The target is a type II toxin-antitoxin system HigB family toxin from a Verrucomicrobiota bacterium.

Target sequence: MRIIKEKFLRDSAEQYPKAAKYLAAWVKTVRSAAWRNLTEVRAAYPSADMVQAASKKPVIVFNVCGNTYRLIVAMHFNRQTAYTLRFLTHAEYTKDTWKDEL

Starting nanobody, numbered sequentially along the chain: EVKLVESGGGLVQPGGSLRLSCAASGSISSFELVGWYRQTPGKQRDLVADIDSDGEIYYGDSVKGRFTISRDNTKNTVYLQMNSLKPEDTAVYYCYGYDGRINEYWGQGTQVTVSS

Modelled complex:
């Protein structure tokens, strides 16, 4: 799958060095993947969860370094494209304000 | 609402060149991704090229080395320079935009015909 705004992940890894190894591995896995649905995503990332934004559009949430961070991604399976949207601390994620922005 | 309007399509001979333009009614700097798809009758829209807000560019394999995408934020326009055109490049070309709120935007399309 193609990753849009991959620089955003490099910038997130610079800001949060504990996530750098996970994000590098995530990029490699997603680039080589041809996922067609959430079930296939969960085969590689069992804790991945689909959440609706305020716009009612689905996003996929990945747990990074256990529950320390959350990576928010819009995946368009029919176009094989992953849009990187947010990288949040657990505290930022639980406030749910990011849902209103999307 | 942001609107995308393509121009520059037409008839060209094989080996020729054509430049497409896509003008946005809003600022193109508000898009996380902007680019071009093409469609032939009875087929899905295929990605031709795009450029993200960080300046990272992607080309489809069939156009890499022949087509060049660029954007001019001061003119609020994205361009597709198409060189060494082939009959297989014949399609309707659509401007495409994606914003940071998961909204997708499509132009009405411009016809490109490559024929002797």
């Amino acid at each position: 799958m193609r990753i849009i705004k991959e620089k955003f992940l490099r910038d997130s890894a610079e800001q949060y060095p504990k996530a750098a190894k996970y994000l590098a591995a995530w990029v490699k896995t997603v680039r080589s993947a041809a996922w067609r649905n959430l079930t296939e995503v969960r085969a590689a990332y069992p804790s991945a969860d689909m959440v609706q934004a305020a716009s009612k559009k689905p996003v996929i949430v990945f747990n990074v370094c256990g529950n320390t961070y959350r990576l928010i991604v819009a995946m368009h399976f029919n176009r094989q494209t992953a849009y990187t949207l947010r990288f949040l601390t657990h505290a930022e994620y639980t406030k749910d304000t990011w849902k209103d922005e999307l | 609402e942001v609107k995308l309007v393509e121009s520059g399509g037409g008839l060209v001979q094989p080996g020729g060149s054509l430049r497409l333009s896509c003008a946005a009614s809003g600022s193109i700097s508000s898009f996380e991704l902007v680019g071009w798809y093409r469609q032939t009758p009875g087929k899905q829209r295929d990605l031709v090229a795009d450029i993200d807000s960080d300046g990272e560019i992607y080309y489809g394999d069939s156009v890499k080395g022949r087509f060049t995408i660029s954007r001019d934020n001061t003119k609020n326009t994205v361009y597709l320079q198409m060189n060494s055109l082939k009959p297989e490049d014949t399609a309707v070309y659509y401007c495409y935009g994606y914003d940071g709120r998961i909204n997708e935007y499509w132009g009405q399309g411009t016809q490109v015909t490559v024929s002797s």

All structures and binding outcomes here are computed, and none has been measured.

Step 1 makes two substitutions in the nanobody, Y58→E and I102→T. Y58, in CDR2, lies against the target's R2. I102, in CDR3, nestles among target K57, A74 and L85 and hydrogen-bonds to K57 through its backbone. The variant is a poorer predicted binder, so the starting design remains the incumbent, the best design so far. No reliable complex emerges, but trading two largely nonpolar side chains for polar ones plausibly costs packing.

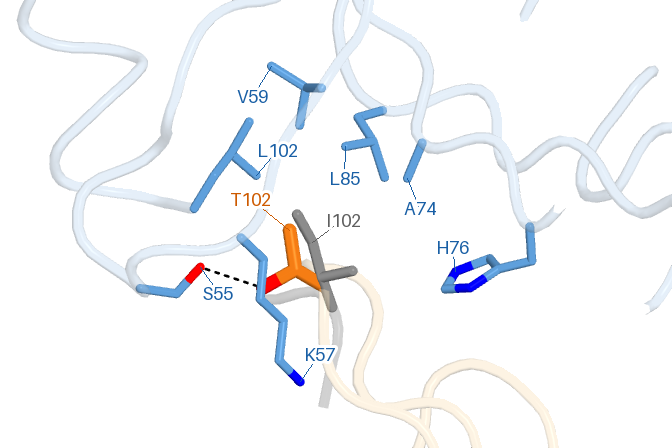
I102→T near target K57, A74 and L85, with the old side chain in gray, the new one in orange and target residues in blue. Here and below, any dashes link polar atoms that lie close in one sampled model; some don't hold up in repeat predictions, and the text doesn't count them.

Step 2 tries E56→R in CDR2 and E104→R in CDR3. E56 only grazes target R10, while E104 forms a salt bridge with target R79. This design is expected to be a much weaker binder, and its placement is uncertain. A likely cause is the positive charge now facing R79.

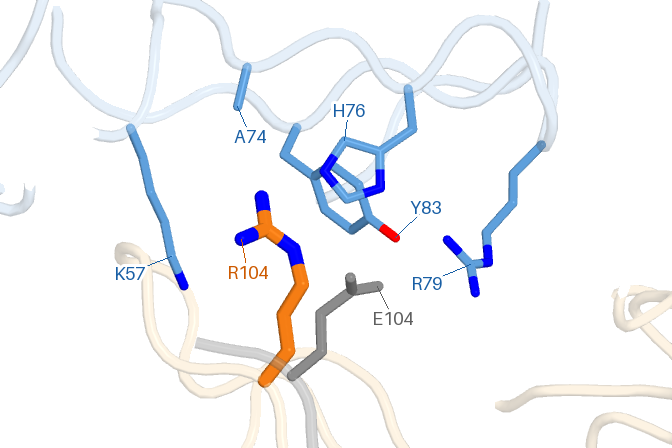
E104→R with target K57, H76, R79 and Y83.

Step 3 pairs N103→E with E104→Q. In the incumbent, these CDR3 neighbors hydrogen-bond to target K57 and bridge to target R79, respectively. The result is a far poorer predicted binder with no dependable structure. Glutamine cannot form a salt bridge, and moving the negative charge one position along apparently does not compensate.

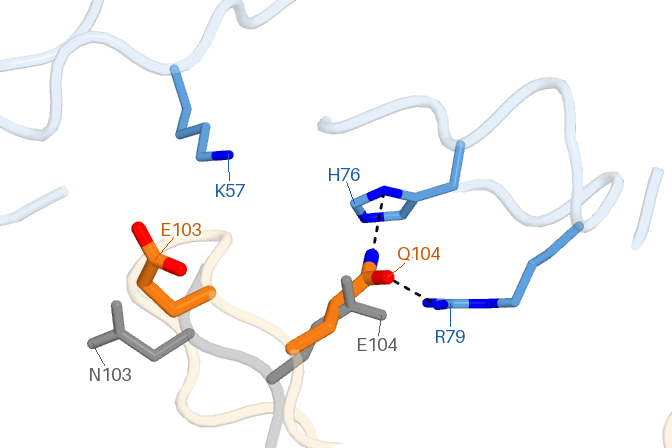
N103→E and E104→Q beside target K57, H76 and R79.

Step 4 changes CDR2 with S53→D and Y58→L. S53 hydrogen-bonds to target K5, and Y58 rests on target R2. The variant is expected to be a weaker binder. D53 gains a salt bridge to K5, L58 still meets R2, and the nanobody's Y37 and Y96 add contacts with target R79. However, its E32 loses a salt bridge to K5 and its D54 stops packing there, so the new acid may simply compete for an already occupied lysine.

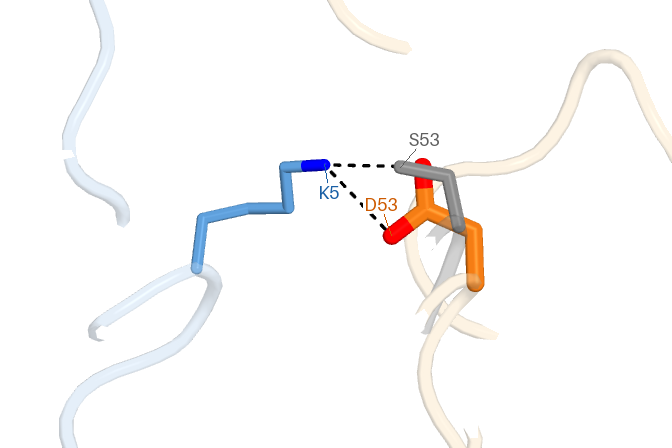
S53→D next to target K5.

Step 5 introduces D50→R and R101→L. D50, in CDR2, forms a salt bridge with target R2, while R101, in CDR3, hydrogen-bonds to the backbone of target D100 and E101. This is a much poorer predicted binder, without a trustworthy pose. Either change could be responsible: one brings two arginines together, and the other removes a side chain that donates hydrogen bonds.

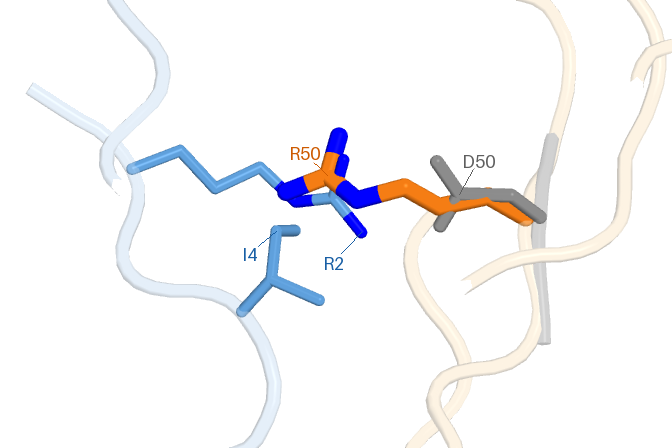
D50→R laid onto the earlier design's pose, near target R2 and I4.

Step 6 tests Y98→I and I102→Y in CDR3, where Y98 leans on target Y83 and I102 sits against target K57, A74 and L85. The design is expected to be a weaker binder. I98 still touches Y83. Y102 keeps the backbone bond to K57 and the contact with L85, and it reaches target Y83 and the backbone of T84, but it no longer packs against K57 or A74. The ring may fit this patch less well than isoleucine, despite its new hydrogen bond.

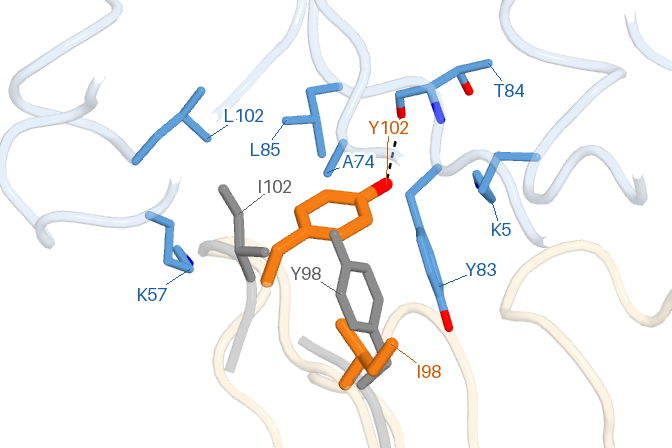
Y98→I and I102→Y among target K57, A74, Y83, T84 and L85.

Step 7 makes R101→Y and N103→Y, replacing the residues that hydrogen-bond to the target's D100 and E101 backbone and to its K57. A far poorer predicted binder results. Its contacts cannot be assigned, though bulky rings may struggle to reproduce those polar links.

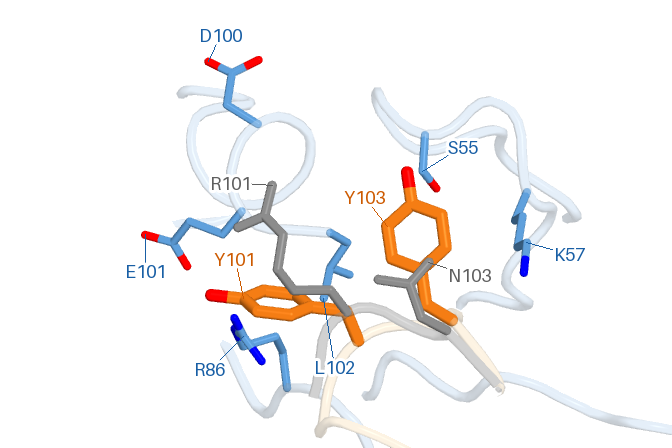
R101→Y and N103→Y with target K57, D100 and E101.

Step 8 combines D52→W and Y58→Q in CDR2, where the old residues touch target K5 and R2, respectively. This variant is expected to be a much weaker binder and finds no convincing position on the target. Tryptophan may crowd the area around K5, while glutamine offers R2 no flat ring.

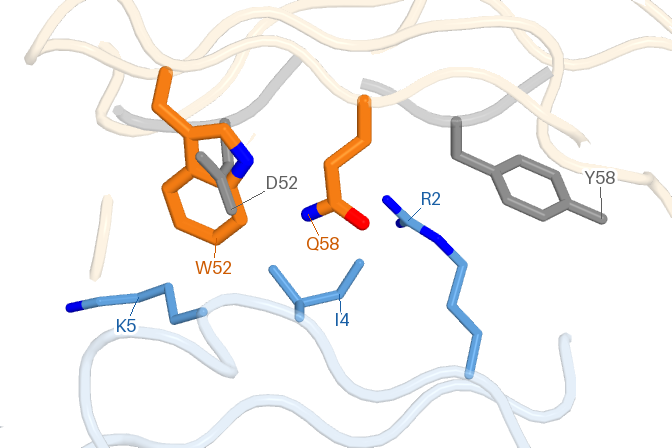
D52→W and Y58→Q near target R2, I4 and K5.

Step 9 brings I102→V and N103→A. Both original residues contact target K57, and I102 also reaches target A74 and L85. The pair makes a poorer predicted binder. The complex is too uncertain to inspect, but shorter side chains could give up both packing and a hydrogen bond.

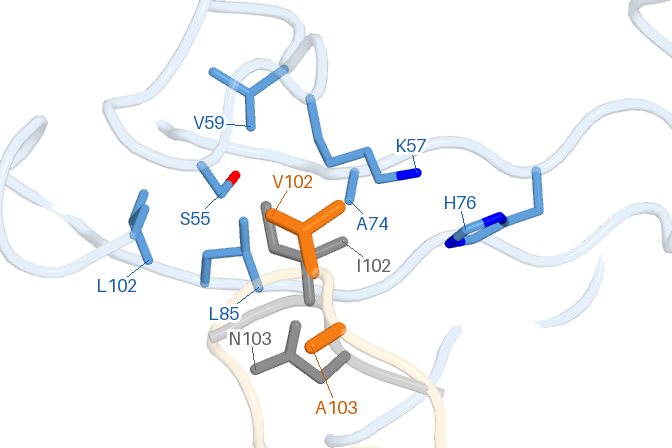
I102→V and N103→A beside target K57, A74 and L85.

Step 10 applies Y58→E and E104→D to the tyrosine on target R2 and the glutamate paired with target R79. The design is expected to be a much weaker binder. With no reliable pose, contacts cannot explain why. Aspartate preserves the charge, and every change to Y58 so far has accompanied a decline, so suspicion leans toward the lost ring.

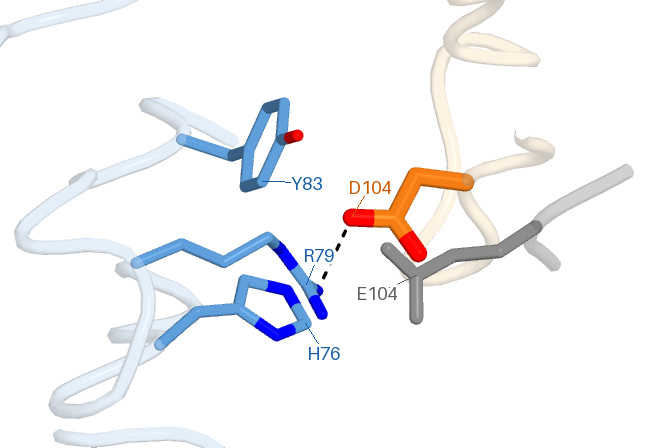
E104→D with target H76, R79 and Y83.

Step 11 tries E56→Y, at the edge of target R10, and E104→K, at the salt bridge to target R79. It yields a far poorer predicted binder whose geometry is unresolved. As in step 2, a positive residue opposite R79 is the natural suspect.

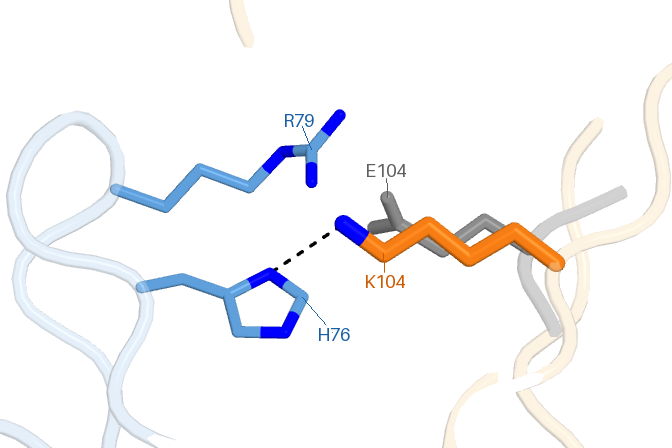
E104→K near target H76 and R79.

Step 12 makes L33→V and N103→D. L33, in CDR1, lies against target I4 and Y83, and N103 hydrogen-bonds to target K57. The variant is expected to be a weaker binder, leaving the starting design as the incumbent. No clear binding arrangement appears. Valine may fall short of leucine's partners, and an acid near K57 is apparently not enough to help the pair.

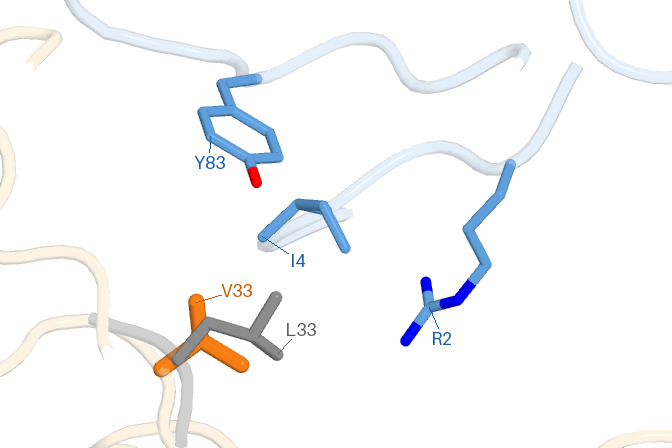
L33→V with target R2, I4 and Y83.

Step 13 pairs D52→E with G100→N. D52 touches target K5, while G100, in CDR3, only brushes target R86 and L102. This is a better predicted binder, and it becomes the incumbent, carrying both substitutions forward. E52 now lies against target I4, and N100 stays peripheral. Elsewhere, the nanobody's Y98 gains contact with target H76, while its D54 lets go of target K5 and K7. Glutamate's extra reach may be what helps, although neither change is tested alone.

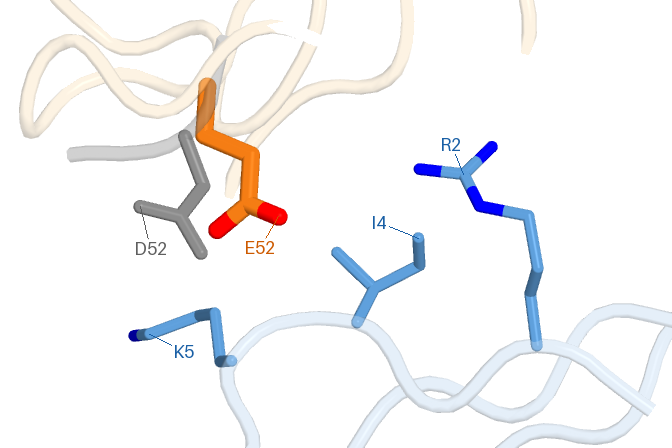
D52→E beside target R2, I4 and K5.

Step 14 adds Y58→N and R101→M to this new incumbent, in which Y58 rests on target R2 and R101 bonds to the backbone of target D100 and E101. The result is expected to be a weaker binder and is set aside. N58 still meets R2, and the nanobody's E52 gains a salt bridge to it, but M101 only skims the target. The lost hydrogen bonds, perhaps with the lost ring, seem to outweigh that bridge.

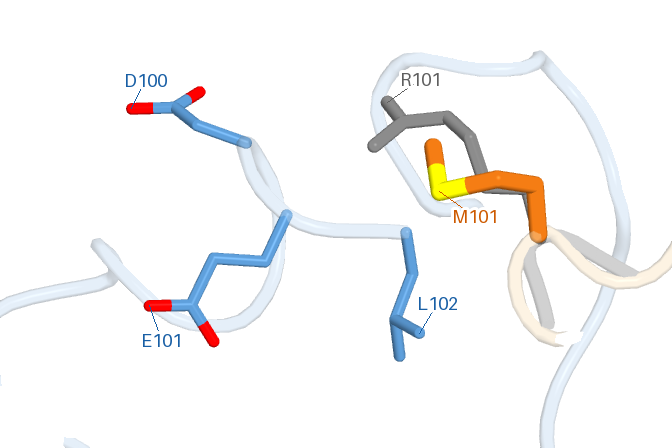
R101→M near target D100, E101 and L102.

Step 15 tests R101→F and I102→V. R101 holds the same stretch of target backbone, and I102 at this point touches target K57, L85 and L102. The variant is a much poorer predicted binder, so the incumbent stays. F101 rests on target E101 without the hydrogen bonds. V102 contacts K57 and L85 and makes a backbone bond to K57, but loses L102. Packing alone appears to be an inadequate replacement for arginine's polar grip.

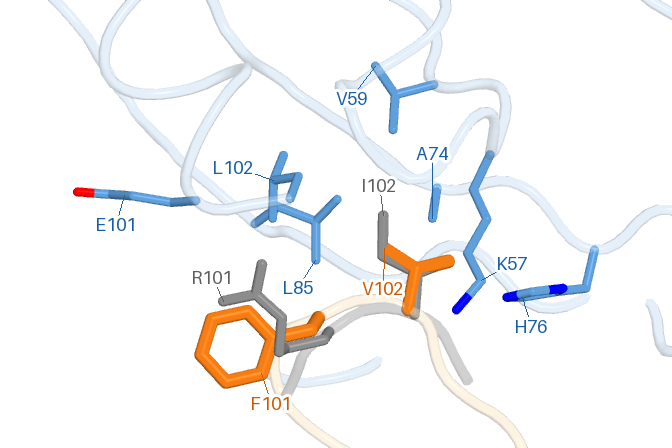
R101→F and I102→V among target K57, L85, E101 and L102.

Step 16 makes E32→I in CDR1 and E104→D in CDR3. The two glutamates form salt bridges with target K5 and R79, respectively. This design is expected to be a much stronger binder and becomes the incumbent. I32 packs against K5 and target Y83, while D104 keeps the bridge to R79. The nanobody's I102 regains target A74, and its framework Y37 leaves R79. Isoleucine plausibly suits the surface formed by a lysine's hydrocarbon stem and a tyrosine ring. The credit cannot be divided, however, and E104→D fares very differently in the company it has in step 10.

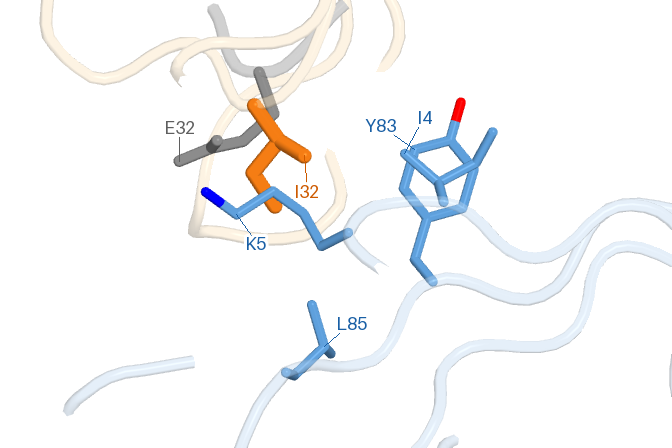
E32→I with target I4, K5, Y83 and L85.

The best design overall carries E32→I, D52→E, G100→N and E104→D. It is a far better predicted binder than the start, and its interface is modelled with confidence.

Final sequence: EVKLVESGGGLVQPGGSLRLSCAASGSISSFILVGWYRQTPGKQRDLVADIESDGEIYYGDSVKGRFTISRDNTKNTVYLQMNSLKPEDTAVYYCYGYDNRINDYWGQGTQVTVSS

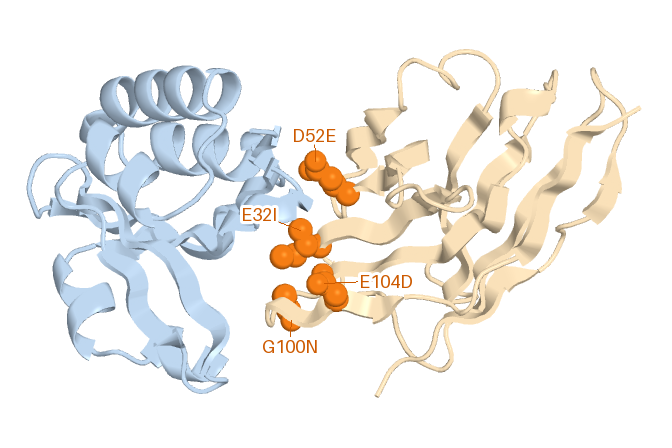
The whole final complex, with the target in pale blue, the nanobody in pale orange and side chains that differ from the start as orange spheres.

Against this target, the predictions favor a CDR3 that mixes polar anchors with close packing. That means arginine at 101 for the backbone of target D100 and E101, isoleucine at 102 for target K57, A74 and L85, asparagine at 103 for K57, and an acid at 104 for target R79. A tyrosine at 98 engages target H76 and Y83.

In CDR1, they favor nonpolar side chains at 32 and 33, covering target I4, K5 and Y83. In CDR2, they favor an acid at 50 and tyrosine at 58 for target R2, with glutamate at 52 and serine at 53 along target I4 and K5.

Because the substitutions come in pairs, the warnings are inferences. The predictions argue against positive charge at nanobody positions 50 or 104, an extra acid at 53, and replacing the nanobody's Y58, R101, I102 or N103 with any of the alternatives tried.